# Reading a minibinder interface on an acyl-CoA thioesterase

The starting design, a 92-residue minibinder, laid its first helix across an acyl-CoA thioesterase and paired its first strand with a target strand. All structures and effects described here were computed, not measured by experiment.

Target: MTPRQLELPRTRIPDLPLVDFTVQVEVQAMHINEAHHLAFTAIPVMLDQVRKAWFARHGMDEQHLDGAGVIVADLQAQYQSEAHLGETLRVDMMVADVGQRSCQLLYRVAESASGRMVARARTALVFFDYRNKQAVPVPACVLGLLGSTPE

Starting design: DDDLDDEEKFELLKKLFDFLIQLALFLAEKYARKPGNGGKNATIHINFDPNPKDPKFTAYFESVNDKGKYSAEFDFSDEFKDFLKKFLDFDQ

Folding the sequences together gives this model.
């Protein structure tokens, strides 16, 4: 079974059948809203963090991928429970669906000690050549990552 | 004179996109925290179409509880078009 071939439900973010990369993130004051809980705006920051760390693990910079850079063209997030200052969150990511000009990433954000689900997310990445002001096919260097065996 | 190079334009485009995502999420959170609206189980869907001839930026928020479904839609496409024209030299 290859999770890269999942059909993504229109209104629901599916469970991750595997994890391509993970980071742990401590909830800090900058992540907290006025009600003293994790802000909705903190989630995209954590998604960017795990994605950029995944590229960096392979010596890659998402802004310089064979003359193109990543833009998040679609974001879907489901907020399921609150998180608080000092909690450690596990941010899991996988590559789920690869088209000609985009790829989809799935994420799971959970409290590390208990496994409490905090949020699920999906992003669609497009690869943008700013000189020509257009989306380009998924760069070969990115396709190479999709063929890699996890260690 | 003051033209940004291509890399600087790309960085500015990314910053614009990030800003619009943050604004949409901030508004969605304020909506979700109103009494009677859905609570923790909220979904937001943000879509960006970088088509230079008709760029679009929209966000859809919904929250569902046992009493019903609450939703809102935010359309920043006109603002996005204006920014692209003024600052990034996108044609039409």
């Amino acid at each position: 079974m290859t999770p890269r071939q999942l059909e993504l439900p229109r209104t629901r973010i599916p469970d991750l059948p595997l994890v391509d990369f993970t980071v742990q993130v401590e909830v800090q004051a900058m992540h907290i809203n006025e009600a003293h809980h994790l802000a909705f705006t903190a989630i995209p920051v954590m998604l960017d963090q795990v994605r950029k760390a995944w590229f960096a693990r392979h010596g890659m910079d998402e802004q310089h991928l064979d003359g193109a850079g990543v833009i998040v063209a679609d974001l879907q997030a489901q907020y399921q429970s609150e998180a608080h200052l000092g909690e450690t969150l596990r941010v899991d990511m996988m590559v789920a669906d690869v088209g000609q000009r985009s790829c989809q990433l799935l994420y799971r954000v959970a409290e590390s000690a208990s496994g409490r689900m905090v949020a699920r997310a999906r992003t669609a990445l497009v690869f943008f050549d700013y000189r020509n002001k257009q989306a380009v096919p998924v760069p070969a260097c990115v396709l190479g990552l999709l063929g890699s065996t996890p260690e | 004179d003051d033209d940004l190079d291509d890399e600087e334009k790309f960085e500015l485009l990314k910053k614009l996109f990030d800003f619009l995502i943050q604004l949409a999420l901030f508004l969605a959170e304020k909506y979700a925290r109103k009494p009677g609206n859905g609570g923790k189980n909220a979904t937001i869907h943000i879509n960006f179409d970088p088509n230079p001839k008709d760029p679009k930026f929209t966000a859809y928020f919904e929250s569902v509880n046992d009493k019903g479904k609450y939703s809102a839609e935010f359309d920043f496409s006109d603002e996005f078009k204006d920014f692209l024209k003024k600052f990034l030299d996108f044609d039409q």

Each step added several mutations to the current lead, initially the starting design. Residues belong to the binder unless labelled as the target's.

## The helix and the paired strand

The first step combined E7→K, K14→Y, I46→V and P52→N. E7 had hydrogen-bonded to target H64, K14 formed a salt bridge with target E62, I46 packed against target L75, and P52 grazed the target. When binding was modelled, these mutations hurt it. Y14 reached target I71, but both polar links and the L75 packing vanished, and the binder shifted, probably less well anchored.

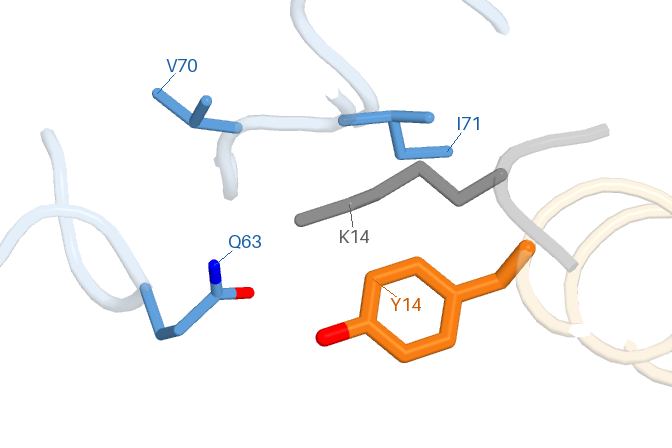
K14→Y near target Q63, V70 and I71, with the old binder overlaid on the new pose (old side chain gray, new orange, target blue). Dashes in these pictures mark polar contacts in a single prediction; the description keeps to bonds found in a majority of the models.

Next came K9→Y, L25→M and I44→F. K9 had touched target Y130, L25 covered target F40, T41 and P44, and I44 paired with the backbone of target A77. With these mutations, the binder was predicted to bind less avidly. Y9 moved to target K133 while M25 and F44 kept the old contacts, leaving the cause unclear.

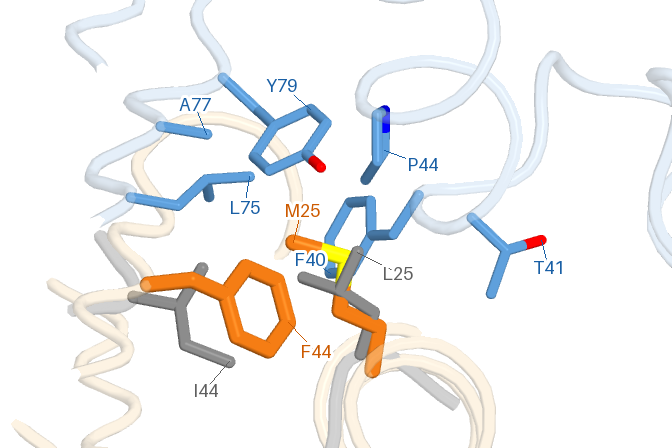
L25→M and I44→F near target F40, T41, P44, A77 and Y79.

D1→H, D6→P, K14→R and G39→A followed. D6 had contacted target Y130 and R131, K14 bridged to target E62, and the others lacked steady partners. The modelled complex was tighter, and this became the current lead. P6 rested on target R131 and R14 on target Q63. Salt bridges were lost, so the contacts explain little; proline may have steadied the start of the helix.

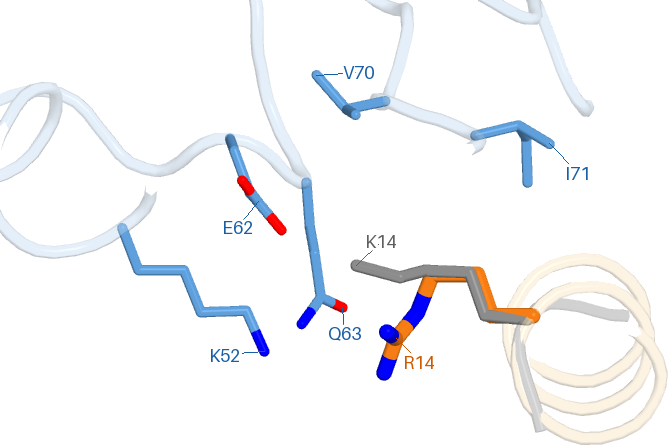
K14→R near target K52, E62 and Q63.

Q22→H, A32→W, A42→H and D49→F were tried together. Q22 had hydrogen-bonded to the backbone of target T41, A42 paired with target A77, and the others had no steady contact. Predicted binding suffered badly. H42 reached target F40 and Y79, but the binder shifted and H45 lost its hydrogen bond to target D74. Four new rings may have been too bulky.

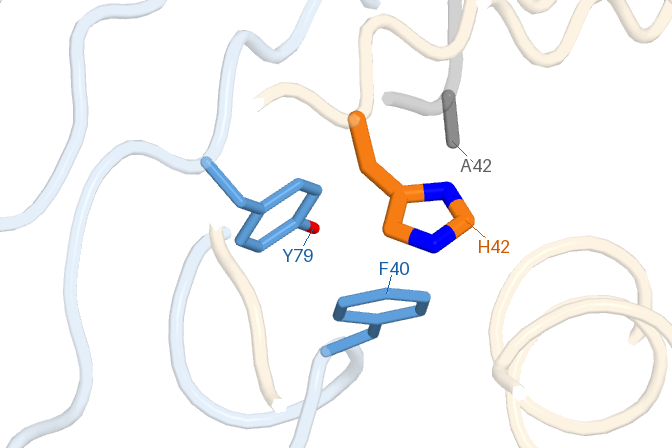
A42→H near target F40 and Y79, with the old binder overlaid on the new pose.

## Around the target's F40

The next step made L25→I, K40→E and A42→V. L25 and K40 had both touched target F40, while A42 offered only backbone pairing. The binder was expected to bind much as before, so the current lead stayed. I25 kept leucine's contacts, and V42 packed against target F40 and Y79, perhaps offsetting E40's loss of contact.

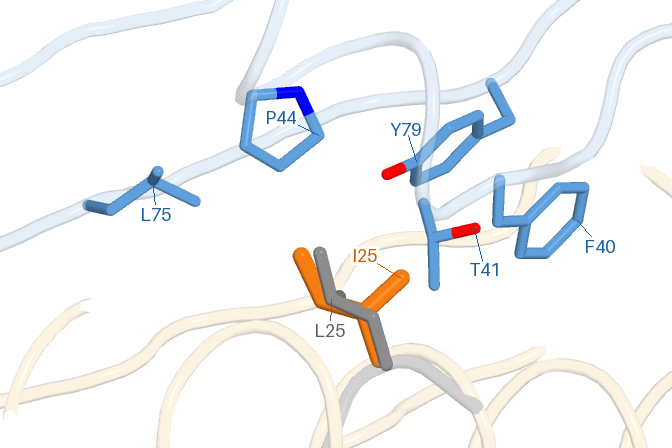
L25→I near target F40, T41 and P44.

A42→V returned with F17→N and L25→V. F17 had leaned on target I71, and L25 on target F40, T41 and P44. The predicted complex was tighter, and this became the current lead. N17 kept the I71 contact and hydrogen-bonded to the backbone of target V72, V25 and V42 flanked target F40, and R14 and R33 gained salt bridges to target D48 and E82. Satisfying an exposed backbone group plausibly helped, though no mutation was isolated.

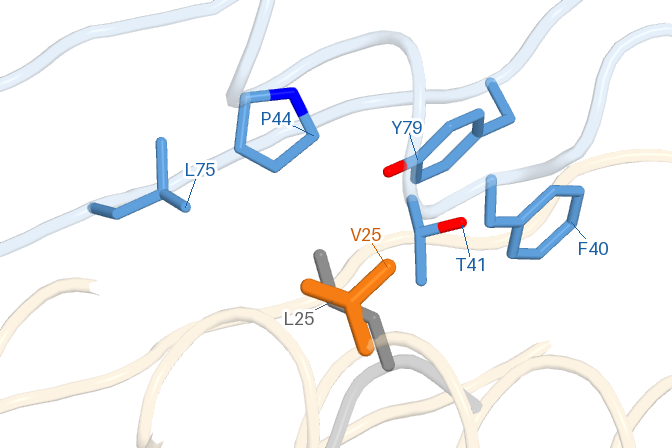
L25→V near target F40, T41 and P44.

F10→A, E29→K and D91→S came next. F10 had nestled among target Q63, G69, I71, F128 and Y130, E29 hydrogen-bonded to target N33 and the F40 backbone, and D91 bridged to target K133. Computed binding declined. A10 reached only target Y130, and those polar links disappeared. Alanine was probably too small for this largely hydrophobic patch.

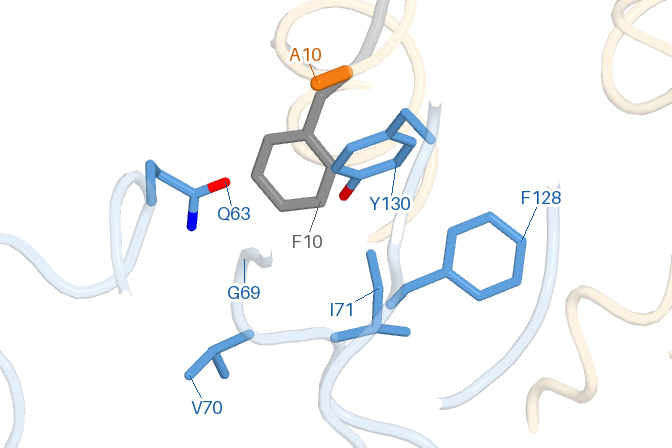
F10→A near target I71, F128 and Y130.

Another step joined L13→I, K30→H and I44→Y. L13 had packed against target I71 and F128, K30 bridged to target E34, and I44 touched target Y79. The binder was predicted to hold less avidly. I13 retained only target F128, H30 lost the bridge, and Y44 turned toward target L75, possibly displacing I46 from it.

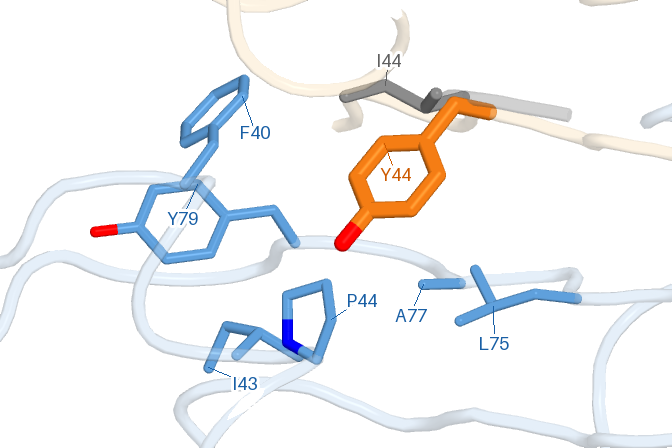
I44→Y near target L75, A77 and Y79.

K9→A, R33→K, K40→Y and P52→M followed. Only R33 had a firm partner, target E82. The modelled complex was weaker. Y40 packed against target F40 and Y79, but K33 made no salt bridge, suggesting that arginine's longer reach mattered.

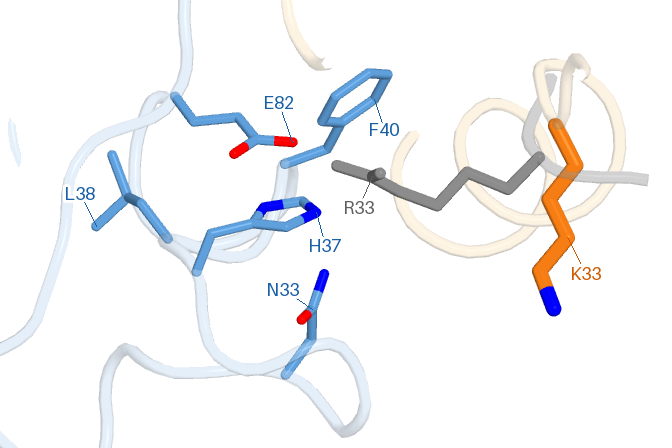
R33→K near target N33, F40 and E82.

## The strand and its neighbors

F26→A, F48→I and L88→D were then combined. F48 had touched target I71 and paired with target A73; the others made little or no contact. These mutations neither helped nor hurt predicted binding. I48 lost the packing but kept the backbone pairing, which likely mattered more.

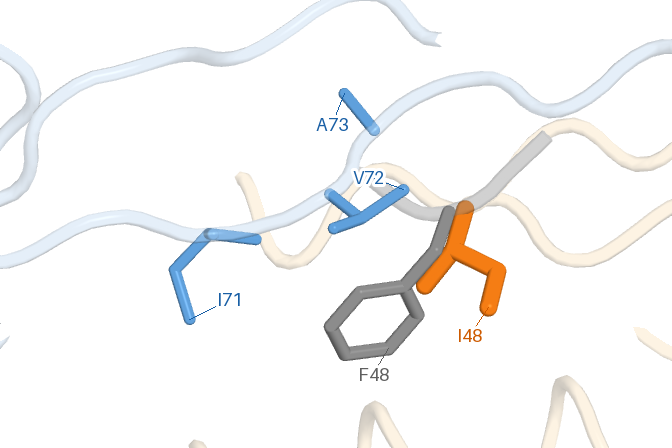
F48→I near target I71, V72 and A73.

Next were Q22→K, I44→N and F90→W. Q22 had hydrogen-bonded to target T41, I44 touched target Y79, and F90 grazed target K133. The binder was expected to bind about as avidly as before. K22 moved to target V45, N44 hydrogen-bonded to target Y79, and W90 packed against target F128 and K133, perhaps balancing polar links lost elsewhere.

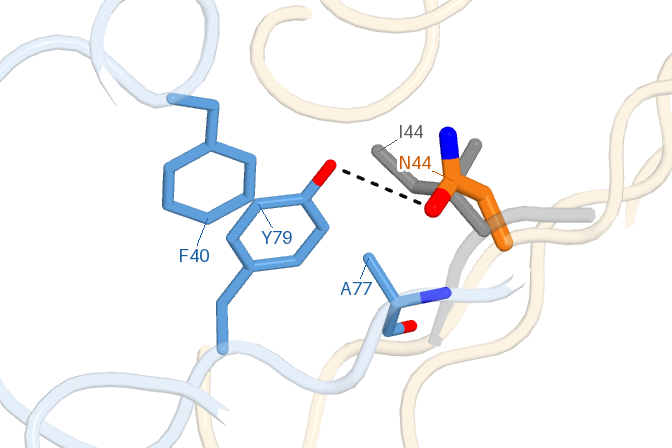
I44→N near target F40, A77 and Y79.

K9→S, R14→L and D18→E followed. K9 had no steady partner, R14 bridged to target D48 and E62, and D18 sat near target D48. The modelled complex was essentially no different. L14 simply touched target Q63. Losing the bridges may have been offset by relieving repulsion, since R14 had also neighbored target R51 and K52, and E18 avoided target D48.

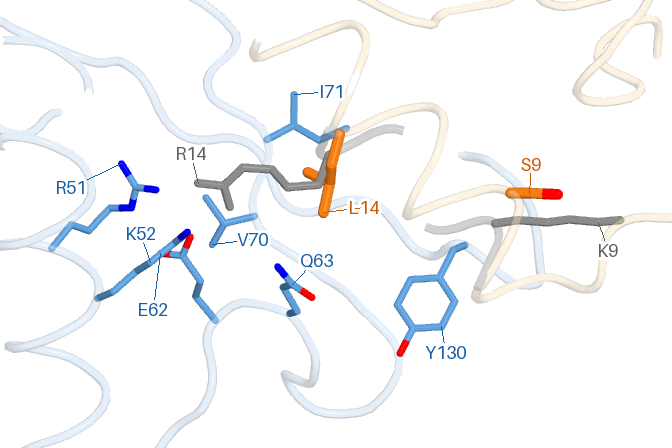
R14→L and K9→S near target R51, K52, E62, Q63 and Y130.

L13→V, E29→T and I44→E were introduced together. L13 had covered target I71 and F128, E29 bonded to target N33 and F40, and I44 touched target Y79. Computed binding fell sharply. V13 and T29 barely reached the target, and E44 kept only backbone pairing. Loosening three separate sites probably compounded the damage.

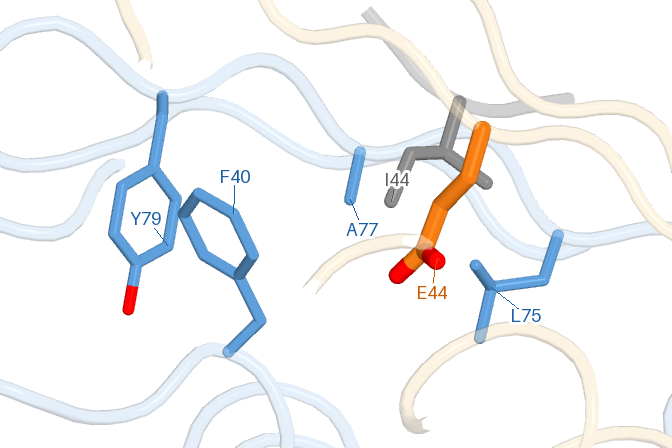
I44→E near target L75, A77 and Y79.

Then came N41→Q, V42→L, L88→V and F90→W. Of the old residues, only V42 made substantial contact, with target F40 and the Y79 backbone. Predicted avidity hardly changed. L42 added packing on target Y79 and W90 on target F128, but L13 lost that residue, so gains and losses may have cancelled.

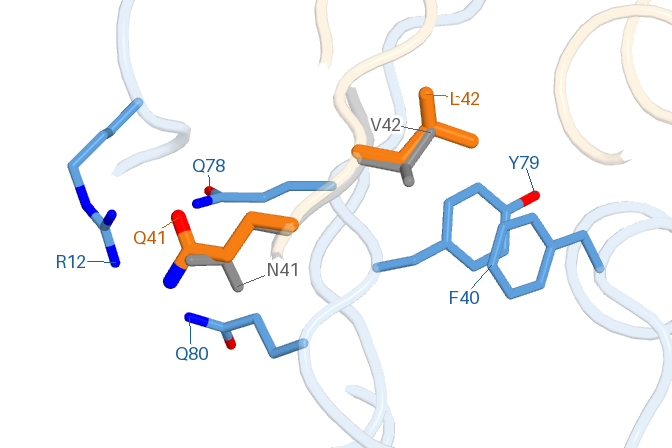
V42→L and N41→Q near target F40, Q78, Y79 and Q80.

## Along the target's V70 to D74

Q22→G, N47→V and P52→Y were tried next. Q22 had hydrogen-bonded to target T41 and N47 to target A73 and D74, while P52 grazed target K133. The predicted complex was weaker. None of the replacements made firm contact. Valine's side chain cannot hydrogen-bond, and glycine may have loosened the helix.

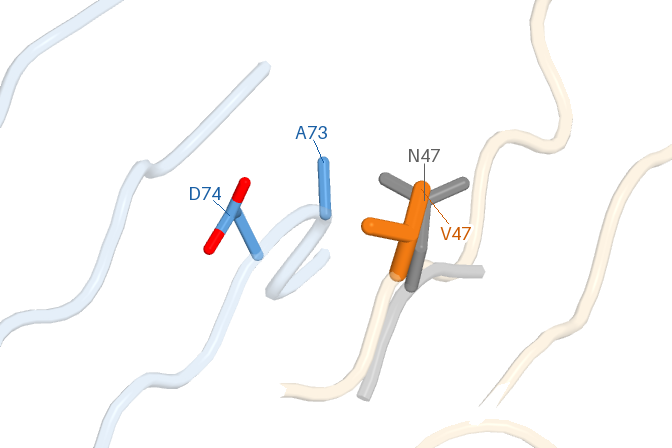
N47→V near target A73 and D74.

L13→E, R14→Q and L88→Q followed. L13 had packed against target I71 and F128, R14 bonded to target D48, E62 and V70, and L88 had no steady partner. These mutations hurt modelled binding. E13 lost contact and Q14 barely brushed the target. Since replacing R14 had been tolerated once, a charge facing the hydrophobic patch was the likelier cause.

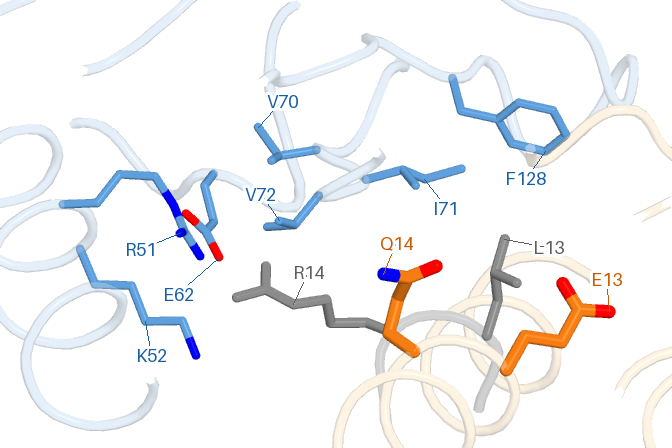
R14→Q and L13→E near target E62, V70, I71 and F128.

## What the target wants

The best design carried D1→H, D6→P, K14→R, F17→N, L25→V, G39→A and A42→V, and was predicted to bind far better than the start.

Final design: HDDLDPEEKFELLRKLNDFLIQLAVFLAEKYARKPGNGAKNVTIHINFDPNPKDPKFTAYFESVNDKGKYSAEFDFSDEFKDFLKKFLDFDQ

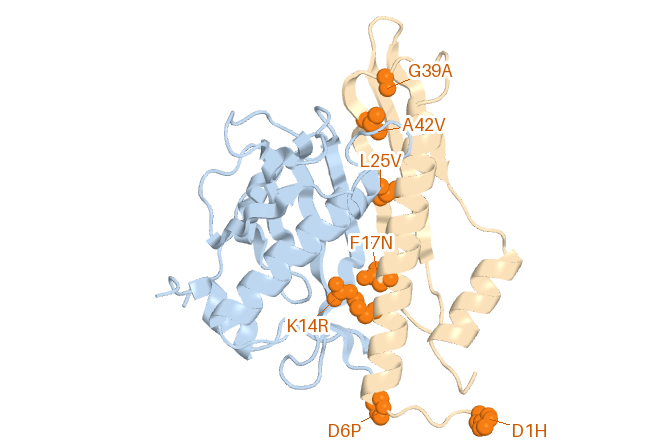
The final complex, with the target pale blue, the binder pale orange and mutated side chains as orange spheres.

Although no mutation was tested alone, the predictions favored large hydrophobic side chains, F10 and L13, against target I71 and F128, and modest aliphatic ones, V25 and V42, around target F40. They favored a strand paired from positions 42 to 48 along target Y79 to A73, with I46 covering target L75. The preferred polar contacts were N17 to the backbone of target V72, E29 to target N33 and F40, R33 to target E82, and N47 to target A73 and D74.

Positions 14 and 48 appeared more forgiving. The predictions argued against shrinking positions 10 or 13, placing a charge at 13, replacing E29, putting an aromatic or acidic residue at 44, and adding several bulky rings at once.